Building a nanobody interface on the C-terminal domain of a bacterial RNA polymerase alpha subunit

The target was the C-terminal domain of the RNA polymerase alpha subunit from Bacteria, a small helical domain that helps the polymerase recognize promoters. The binder was a nanobody, a single antibody domain that usually grips its target through three loops, CDR1, CDR2 and CDR3. Both chains are numbered sequentially here, so binder numbers do not follow an antibody scheme.

Target sequence: MNSAKEHILSGSSFKTVISPGIRKALVEFWGSEKIVEQPEILADLGPDSISRINRIGRKSLQQIALALDSFGYIDSSHLWLLKRNNGKN

Starting nanobody: QVQLVESGGGLVQVGGSLRLSCVVSGSYFEFFSVGWYRQAPGKRREMVADITANGITNYAGSVKGRFTISRDNAKKTSYLQMNNVKPEDTGVYYCRLDARRDYWGQGTQVTVSS

A model of the two together, with the target as the first chain:
């Protein structure tokens, strides 16, 4: 994945960088293009919520995390993938 | 910025009913699960009910059959209908979005009187 600076210079967006299969799976699951047009939503949902999609396996989730990282929506793809939503208490 | 505001709390008699609302500002609501929690003085905050983005509900055993959680995505609002309330339902009720960041409301007091 290219850096955020390279994406800006090339005109790339998160939506266009992820594979068509991943994009389609995300949009179909949530019923909204916003999920790929505003990737901060995916970053905040976290890997647990996204992995509930049958077509989103470990490799797809890693590609999502790398894309989020490369556009600056998360600080580290590795840490994002490991950290769970744990605000119950 | 996302903000959650609970309302509808107050004094209610044992066996009575009360409906709580949680209004969420921002564009995030429809993608996230919403949870309702409560905390009585001197006790730990506990889950009461939650509802997923697609409407699947889950309840704590102590409220199952008496409380109903719902959501209206157009109004960016979750509701907690409390029926047949008991003294142990007294506490501050909070709503939360299930997310990486902590999105909690300020809480609304429910007091069950005999």
């Amino acid at each position: 994945m290219n850096s955020a600076k390279e994406h800006i210079l090339s005109g790339s967006s998160f939506k266009t960088v992820i594979s068509p299969g991943i994009r389609k799976a995300l949009v179909e699951f949530w019923g909204s293009e916003k999920i790929v047009e505003q990737p901060e939503i995916l970053a905040d949902l976290g890997p647990d919520s996204i992995s509930r999609i049958n077509r989103i396996g470990r490799k797809s989730l890693q590609q999502i995390a790398l894309a989020l990282d490369s556009f600056g929506y998360i600080d580290s793809s590795h840490l994002w993938l490991l950290k769970r939503n744990n605000g119950k208490n | 910025q996302v903000q959650l505001v609970e309302s509808g709390g107050g004094l209610v008699q044992v066996g009575g009913s009360l409906r709580l609302s949680c209004v969420v500002s921002g564009s995030y609501f429809e993608f996230f699960s919403v949870g309702w929690y409560r905390q009585a003085p001197g006790k730990r905050r506990e889950m009461v009910a939650d509802i997923t983005a697609n409407g699947i509900t889950n309840y704590a055993g102590s409220v199952k059959g008496r409380f109903t959680i719902s959501r209206d995505n157009a109004k960016k609002t979750s509701y907690l209908q409390m029926n047949n309330v008991k003294p142990e339902d007294t506490g501050v009720y909070y709503c939360r979005l299930d997310a990486r960041r902590d999105y909690w409301g300020q809480g609304t007091q429910v007091t069950v009187s005999s």

The structures and the outcomes below were all computed, not measured, so the binding effects are model predictions and experiments might show something different.

In the starting model, CDR1 and CDR3 did most of the work. In CDR1, the binder's Phe31 lay against target Trp30, Ser32, Lys34, Ile35 and Ile41, and its backbone hydrogen-bonded to Trp30. Its neighbor Phe32 packed against target Ile41, Asp44 and Leu45, Tyr28 touched Ile41, and Glu30 formed a salt bridge with Lys34. In CDR3, binder Arg100 and Arg101 gathered around target Asp44, with Tyr103 hydrogen-bonding to the same residue. Asp98 paired with target Lys88, and Arg96 packed on Gly87. CDR2 contributed little.

Replacements were tried one after another, each on the running best, which changed only when a variant was predicted to bind better.

The first variant combined E30A in CDR1 with R101K in CDR3, and it showed reduced binding to the target in the predictions. The running best stayed as it was. Glu30 had bridged to target Lys34, and alanine, with no charge to offer, made no steady contact. Arg101 had held target Asp44 through a salt bridge, packing and a backbone hydrogen bond, whereas Lys101 only grazed it. Lost charge pairing may explain the drop, but the two replacements were not separated.

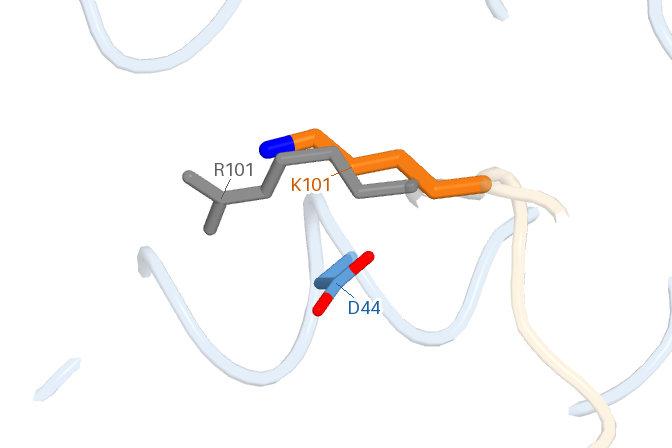
Close-up of R101K, with the old side chain in gray, the new one in orange and target Asp44 in blue. Here and below, any dashes link polar atoms that lie close in one sampled model; a bond that most other predictions lack is treated as absent in the text.

Next came F32L in CDR1 together with R100Y in CDR3. If the binder is given this pair, it will likely bind the target much worse, so the running best was kept. Phe32 had packed on target Ile41, Asp44 and Leu45. Arg100 had packed beside Asp44, Gly46, Trp80 and Lys83, and its side chain had hydrogen-bonded to the backbones of Trp80 and Lys83. The model found no reliable placement for the variant, so its new contacts cannot be read, and the fault cannot be assigned to either replacement.

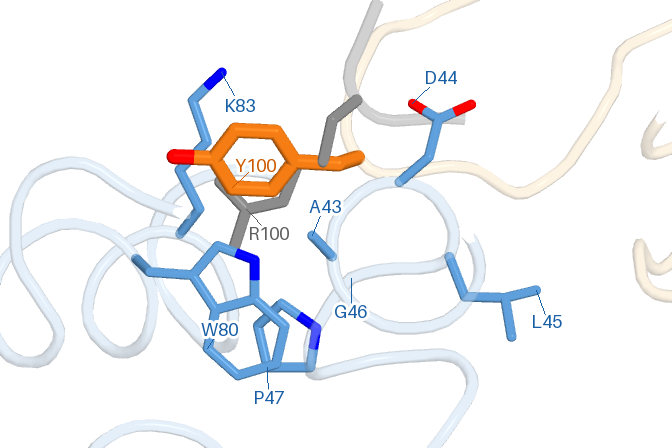
Close-up of R100Y with target Ala43, Asp44, Leu45, Gly46, Pro47, Trp80 and Lys83.

R101Y then tested position 101 alone. This variant was annotated by prediction as affinity-preserving, about level with the running best, and was not carried forward. Arginine's salt bridge, packing and backbone hydrogen bond to target Asp44 all disappeared, and Tyr101 made only slight contact with Lys83. Asp98 also lost its bridge to target Lys88, while Arg100 gained a backbone pairing with Leu45. That new pairing may have offset some of the losses; at any rate, the charge at 101 did not look essential here.

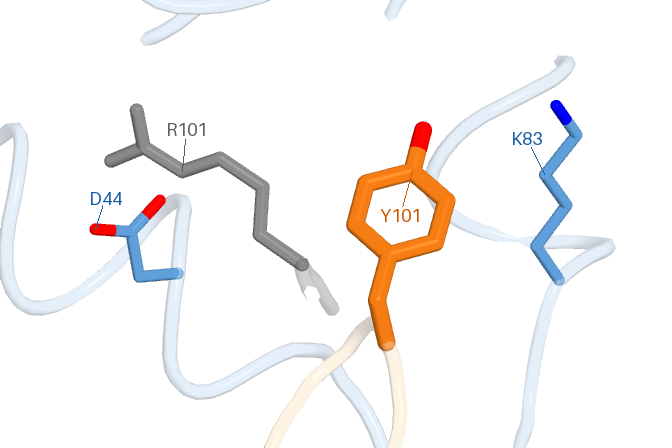
Close-up of R101Y with target Asp44 and Lys83.

Two CDR1 replacements followed together, Y28F and F32D. The variant's predicted affinity probably sank below the running best, which was retained. Phe28 packed on target Glu40, Ile41 and Asp44, more than Tyr28 had touched. Asp32, however, kept only Leu45 of the three residues that Phe32 had covered, and the whole pose shifted. A plausible reason is that an acidic side chain at 32 suits a site beside acidic Asp44 poorly, though the pair was not tested separately.

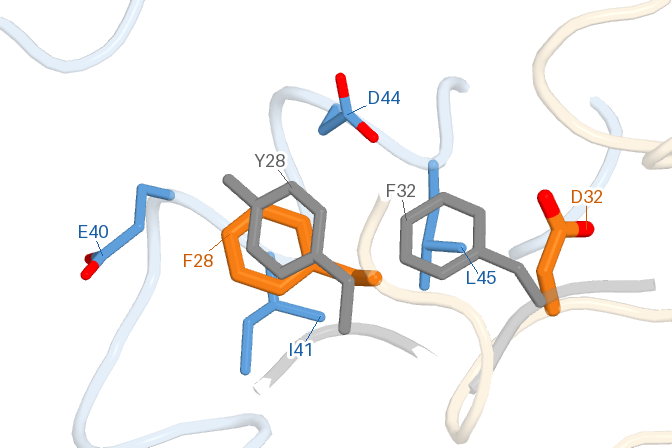
Close-up of Y28F and F32D with target Glu40, Ile41, Asp44 and Leu45.

S27L, at the start of CDR1, likely favored complex formation, according to the predictions, and became the running best. Ser27 had only brushed target Lys34 and Gln38, and Leu27 did no more than brush Asp44. The clearer change was next door, where Tyr28 now packed on target Lys34 and hydrogen-bonded to Gln38. Some CDR3 contacts were lost, including the Asp98 bridge to Lys88. The benefit may have come through the neighboring tyrosine, since leucine's own contacts do not explain it.

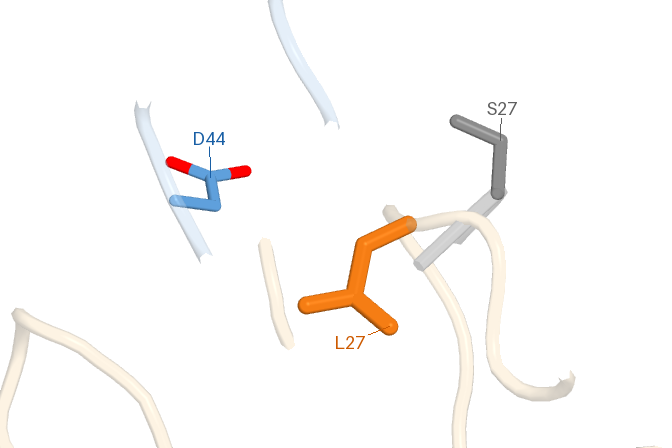
Close-up of S27L, with the old binder laid onto the new pose and target Asp44 shown.

In this new running best, CDR3 residue Asp98 bridged to target Arg52 and hydrogen-bonded to Asn85. It was then replaced in D98Y, and it seems from the predictions that this variant bound the target less strongly than the running best, which did not change. Tyr98 only skimmed target Ser49 and Asn85. Tyrosine is bulkier but carries no negative charge, so the likely cost was the lost pairing with basic Arg52.

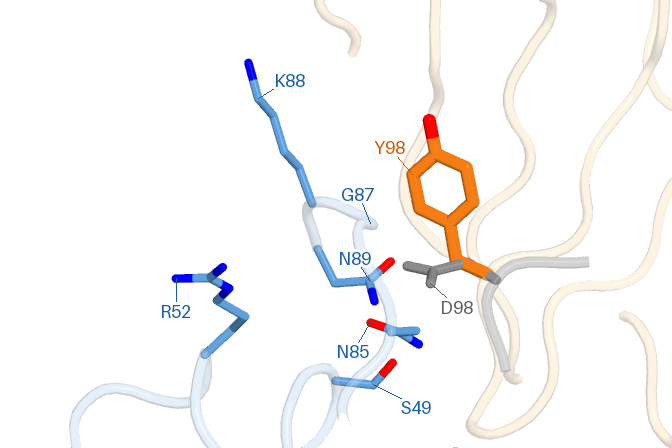
Close-up of D98Y with target Ser49, Arg52, Asn85, Gly87, Lys88 and Asn89.

The F32Y variant, in CDR1, showed improved predicted binding to the target and became the running best. Phe32 had packed on target Asp44 and Leu45. Tyr32 kept both contacts and added a hydrogen bond to Asp44. Tyrosine probably suited this spot because it kept the aromatic ring while its hydroxyl gave the acidic residue a polar partner. Nearby, Ser33 gained a hydrogen bond to target Arg52 and Tyr103 one to Asp44.

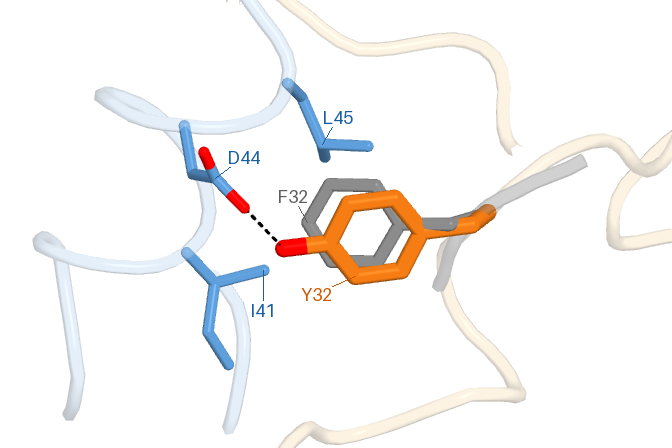
Close-up of F32Y with target Ile41, Asp44 and Leu45.

Position 28 in CDR1 was then changed by Y28D. If the binder is given this replacement, it will likely bind the target no differently, and the running best stood. Tyr28 had packed on target Lys34, Gln38 and Ile41 and hydrogen-bonded to Gln38. Asp28 kept the Ile41 contact and formed a salt bridge with Lys34. The new charge pairing probably compensated for the smaller contact surface.

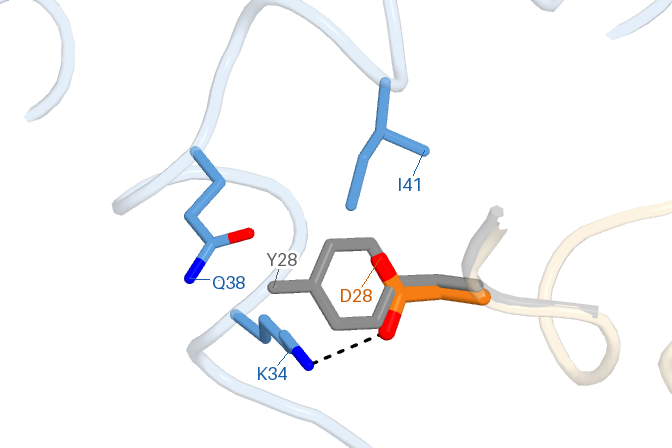
Close-up of Y28D with target Lys34, Gln38 and Ile41.

At the same position, Y28N was likewise annotated by prediction as affinity-preserving, and it was not carried forward. Asn28 touched only target Ile41, giving up tyrosine's contacts with Lys34 and Gln38. Meanwhile the binder's Glu30 picked up a salt bridge with Lys34, which may have made good the loss.

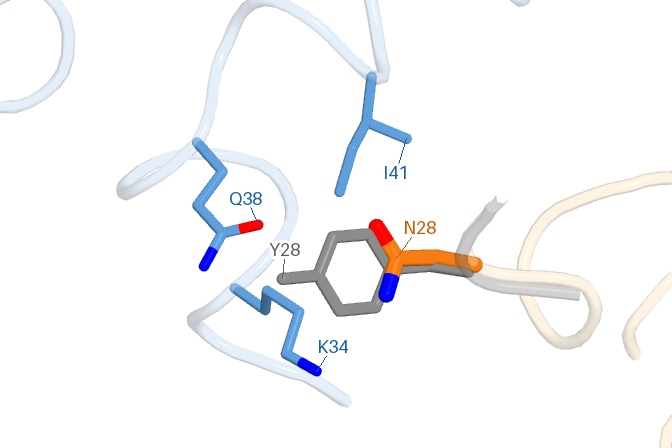
Close-up of Y28N with target Lys34, Gln38 and Ile41.

The next variant paired A53L in CDR2 with A99Y in CDR3. Its predicted affinity probably sank far below the running best, which was kept. Ala53 had lightly touched target Trp30, and Ala99 had made light contact with Asp44, Leu45, Asn85 and Asn86. No dependable pose emerged for the variant. Tyrosine may have been too large for the space at 99, but this test could not separate it from A53L.

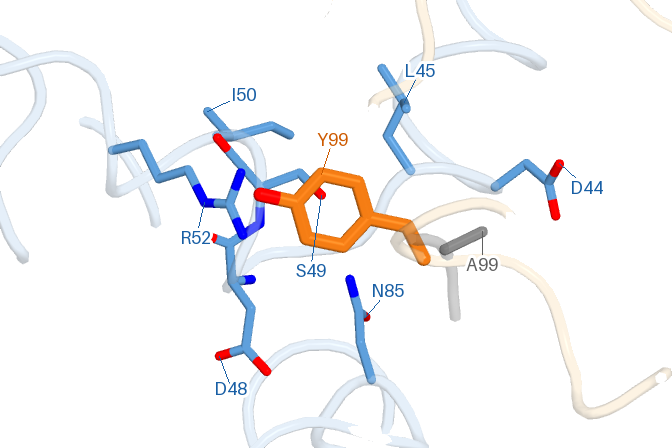
Close-up of A99Y, with the variant laid onto the earlier design's pose and target Asp44, Leu45, Asp48, Ser49, Ile50, Arg52 and Asn85 shown.

T52S, in CDR2, likely left complex formation unaffected, by the model's estimate, so the running best remained. Thr52 had only grazed target Arg52, and the slightly smaller Ser52 made no steady contact. With so little touching the target beforehand, there was probably little to lose.

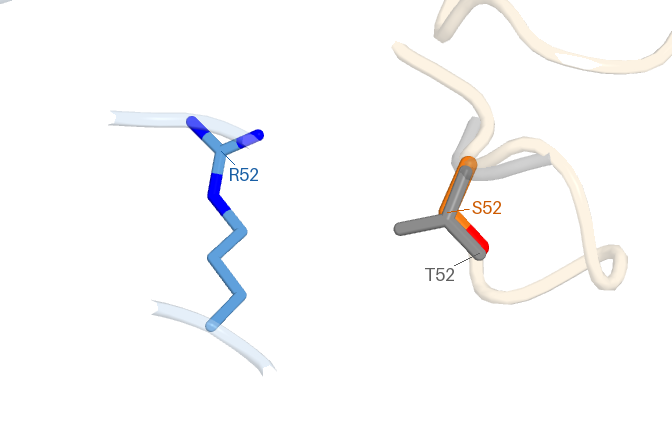
Close-up of T52S with target Arg52.

A53L in CDR2 was then combined with R100A in CDR3. It seems from the predictions that this variant bound the target more strongly than the running best, and it took that place. Leu53 packed on target Phe29 and Trp30, where Ala53 had barely reached. Arg100 had packed on Gly46, Trp80 and Lys83 while sitting near the like charge of Lys83. Ala100 gave up much of that contact but kept backbone pairing with Asp44, added it with Leu45, and still packed on Lys83. Several contacts elsewhere were lost, including Arg101's salt bridge with Asp44. Leucine's added nonpolar surface plausibly helped, but the two replacements' shares remain unknown.

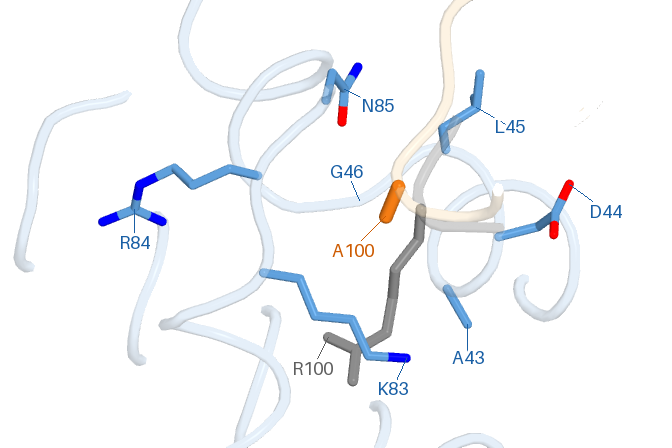
Close-up of R100A with target Ala43, Asp44, Leu45, Gly46, Lys83, Arg84 and Asn85.

L27Y in CDR1 came together with R96Q in CDR3. This variant showed much reduced predicted binding to the target, and the running best was unchanged. Leu27 had only brushed target Asp44, and Tyr27 held nothing steadily. Arg96 had packed on Gly87 and hydrogen-bonded to the backbone of Asn86, both of which Gln96 lost. The shorter, uncharged glutamine may have been a poor substitute, although Tyr27 could share the blame.

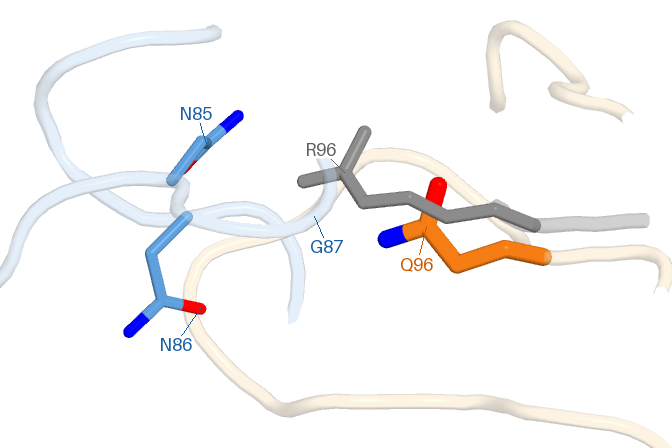
Close-up of R96Q with target Asn85, Asn86 and Gly87.

Tyr32 in CDR1 was replaced in Y32D. If the binder is given this replacement, it will likely bind the target much worse, and the running best was kept. Tyr32 had hydrogen-bonded to target Asp44 and packed on Leu45. The variant had no trustworthy pose, but placing a second acid near Asp44 would be expected to cause repulsion, as well as removing the ring.

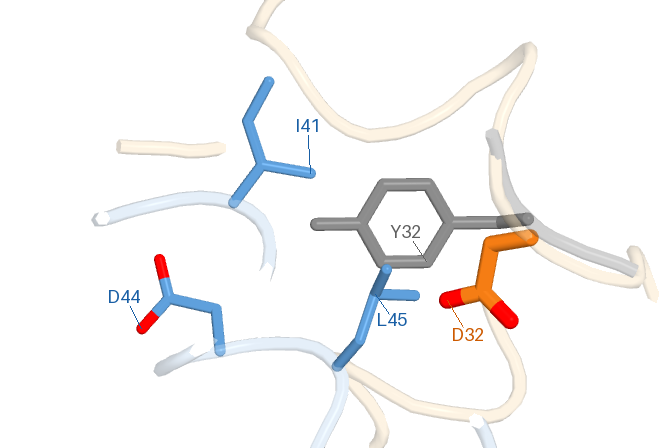
Close-up of Y32D with target Ile41, Asp44 and Leu45.

F31Q in CDR1 and Y103W in CDR3 were tried together. The variant was annotated by prediction as strongly affinity-lowering, leaving the running best in place. Phe31 had packed across target Trp30, Ser32, Lys34, Ile35 and Ile41, while Tyr103 had packed on and hydrogen-bonded to Asp44. No reliable complex was modelled. Polar glutamine probably suited the largely nonpolar patch around Phe31 badly, but the effect of Trp103 was not isolated.

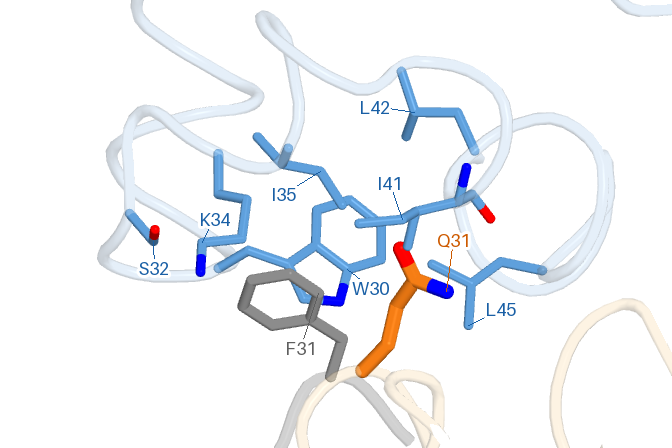
Close-up of F31Q, with the variant laid onto the earlier design's pose and target Trp30, Ser32, Lys34, Ile35, Ile41, Leu42 and Leu45 shown.

At CDR2 position 53, L53I gave a variant whose predicted affinity probably stayed level with the running best, so it was not adopted. Ile53 packed on target Phe29 and Trp30 just as Leu53 had. The two side chains are similar in size and equally nonpolar, which likely explains the match.

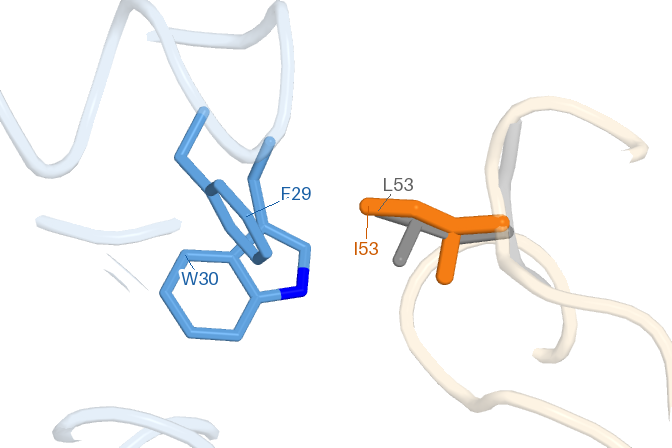
Close-up of L53I with target Phe29 and Trp30.

Y32F in CDR1 was paired with A100R in CDR3. The combination likely disfavored complex formation strongly, according to the predictions, and the running best held. Phe32 packed on target Asp44 and Leu45 but lost tyrosine's hydrogen bond to Asp44. Arg100 regained packing on Gly46 and Trp80, yet lost its backbone pairing with Leu45 and again sat near the like charge of Lys83. That charge clash may have contributed, though Phe32 may have as well.

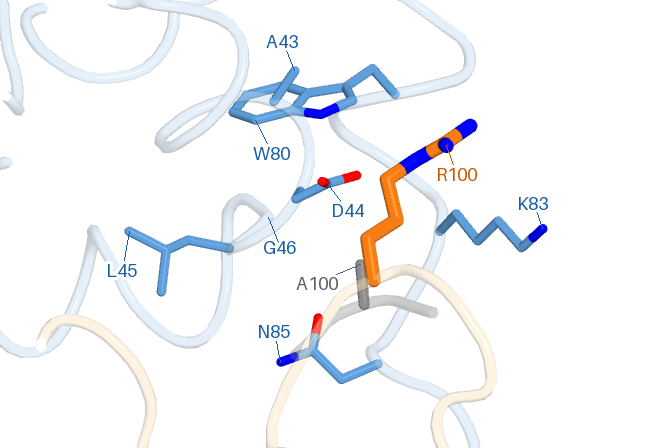
Close-up of A100R with target Ala43, Asp44, Leu45, Gly46, Trp80, Lys83 and Asn85.

The overall best was therefore the variant that brought in A53L and R100A on top of S27L and F32Y. It was predicted to bind far better than the starting design, with a confidently modelled interface.

Best design: QVQLVESGGGLVQVGGSLRLSCVVSGLYFEFYSVGWYRQAPGKRREMVADITLNGITNYAGSVKGRFTISRDNAKKTSYLQMNNVKPEDTGVYYCRLDAARDYWGQGTQVTVSS

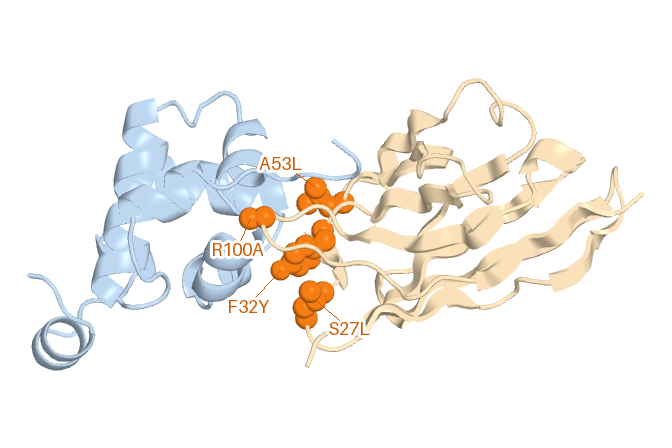
The whole complex of the best design, with the target in pale blue, the binder in pale orange and the side chains that differ from the start as orange spheres.

Taken together, the predictions favor a binder that lays an aromatic, nonpolar CDR1 against the target's helices and meets target Asp44 with hydrogen bonds. Position 32 carries the clearest lesson: tyrosine, which joins a ring to a polar group, was preferred to phenylalanine, and aspartate beside Asp44 is best avoided. Phe31 covers the broadest patch and is probably worth keeping, though it was only tested alongside Tyr103, which itself contacts Asp44. Position 53 favors a medium-sized nonpolar side chain against target Phe29 and Trp30; leucine and isoleucine looked equivalent, while leucine's gain over alanine was never isolated.

In CDR3, position 98 wants an acid to pair with target Arg52. Position 100 appears to work with a small residue whose backbone pairs with target Asp44 and Leu45, and an arginine near Lys83 looks less attractive, though that evidence comes from combined replacements. Arg96 and the small Ala99 are sensible to keep, with the same caution. Leucine at 27 helped when it replaced serine, for reasons its own contacts leave unclear. Positions 28 and 52 tolerated the single replacements tried, as did 101 in the starting design, so they offer more freedom than the positions that carry the interface.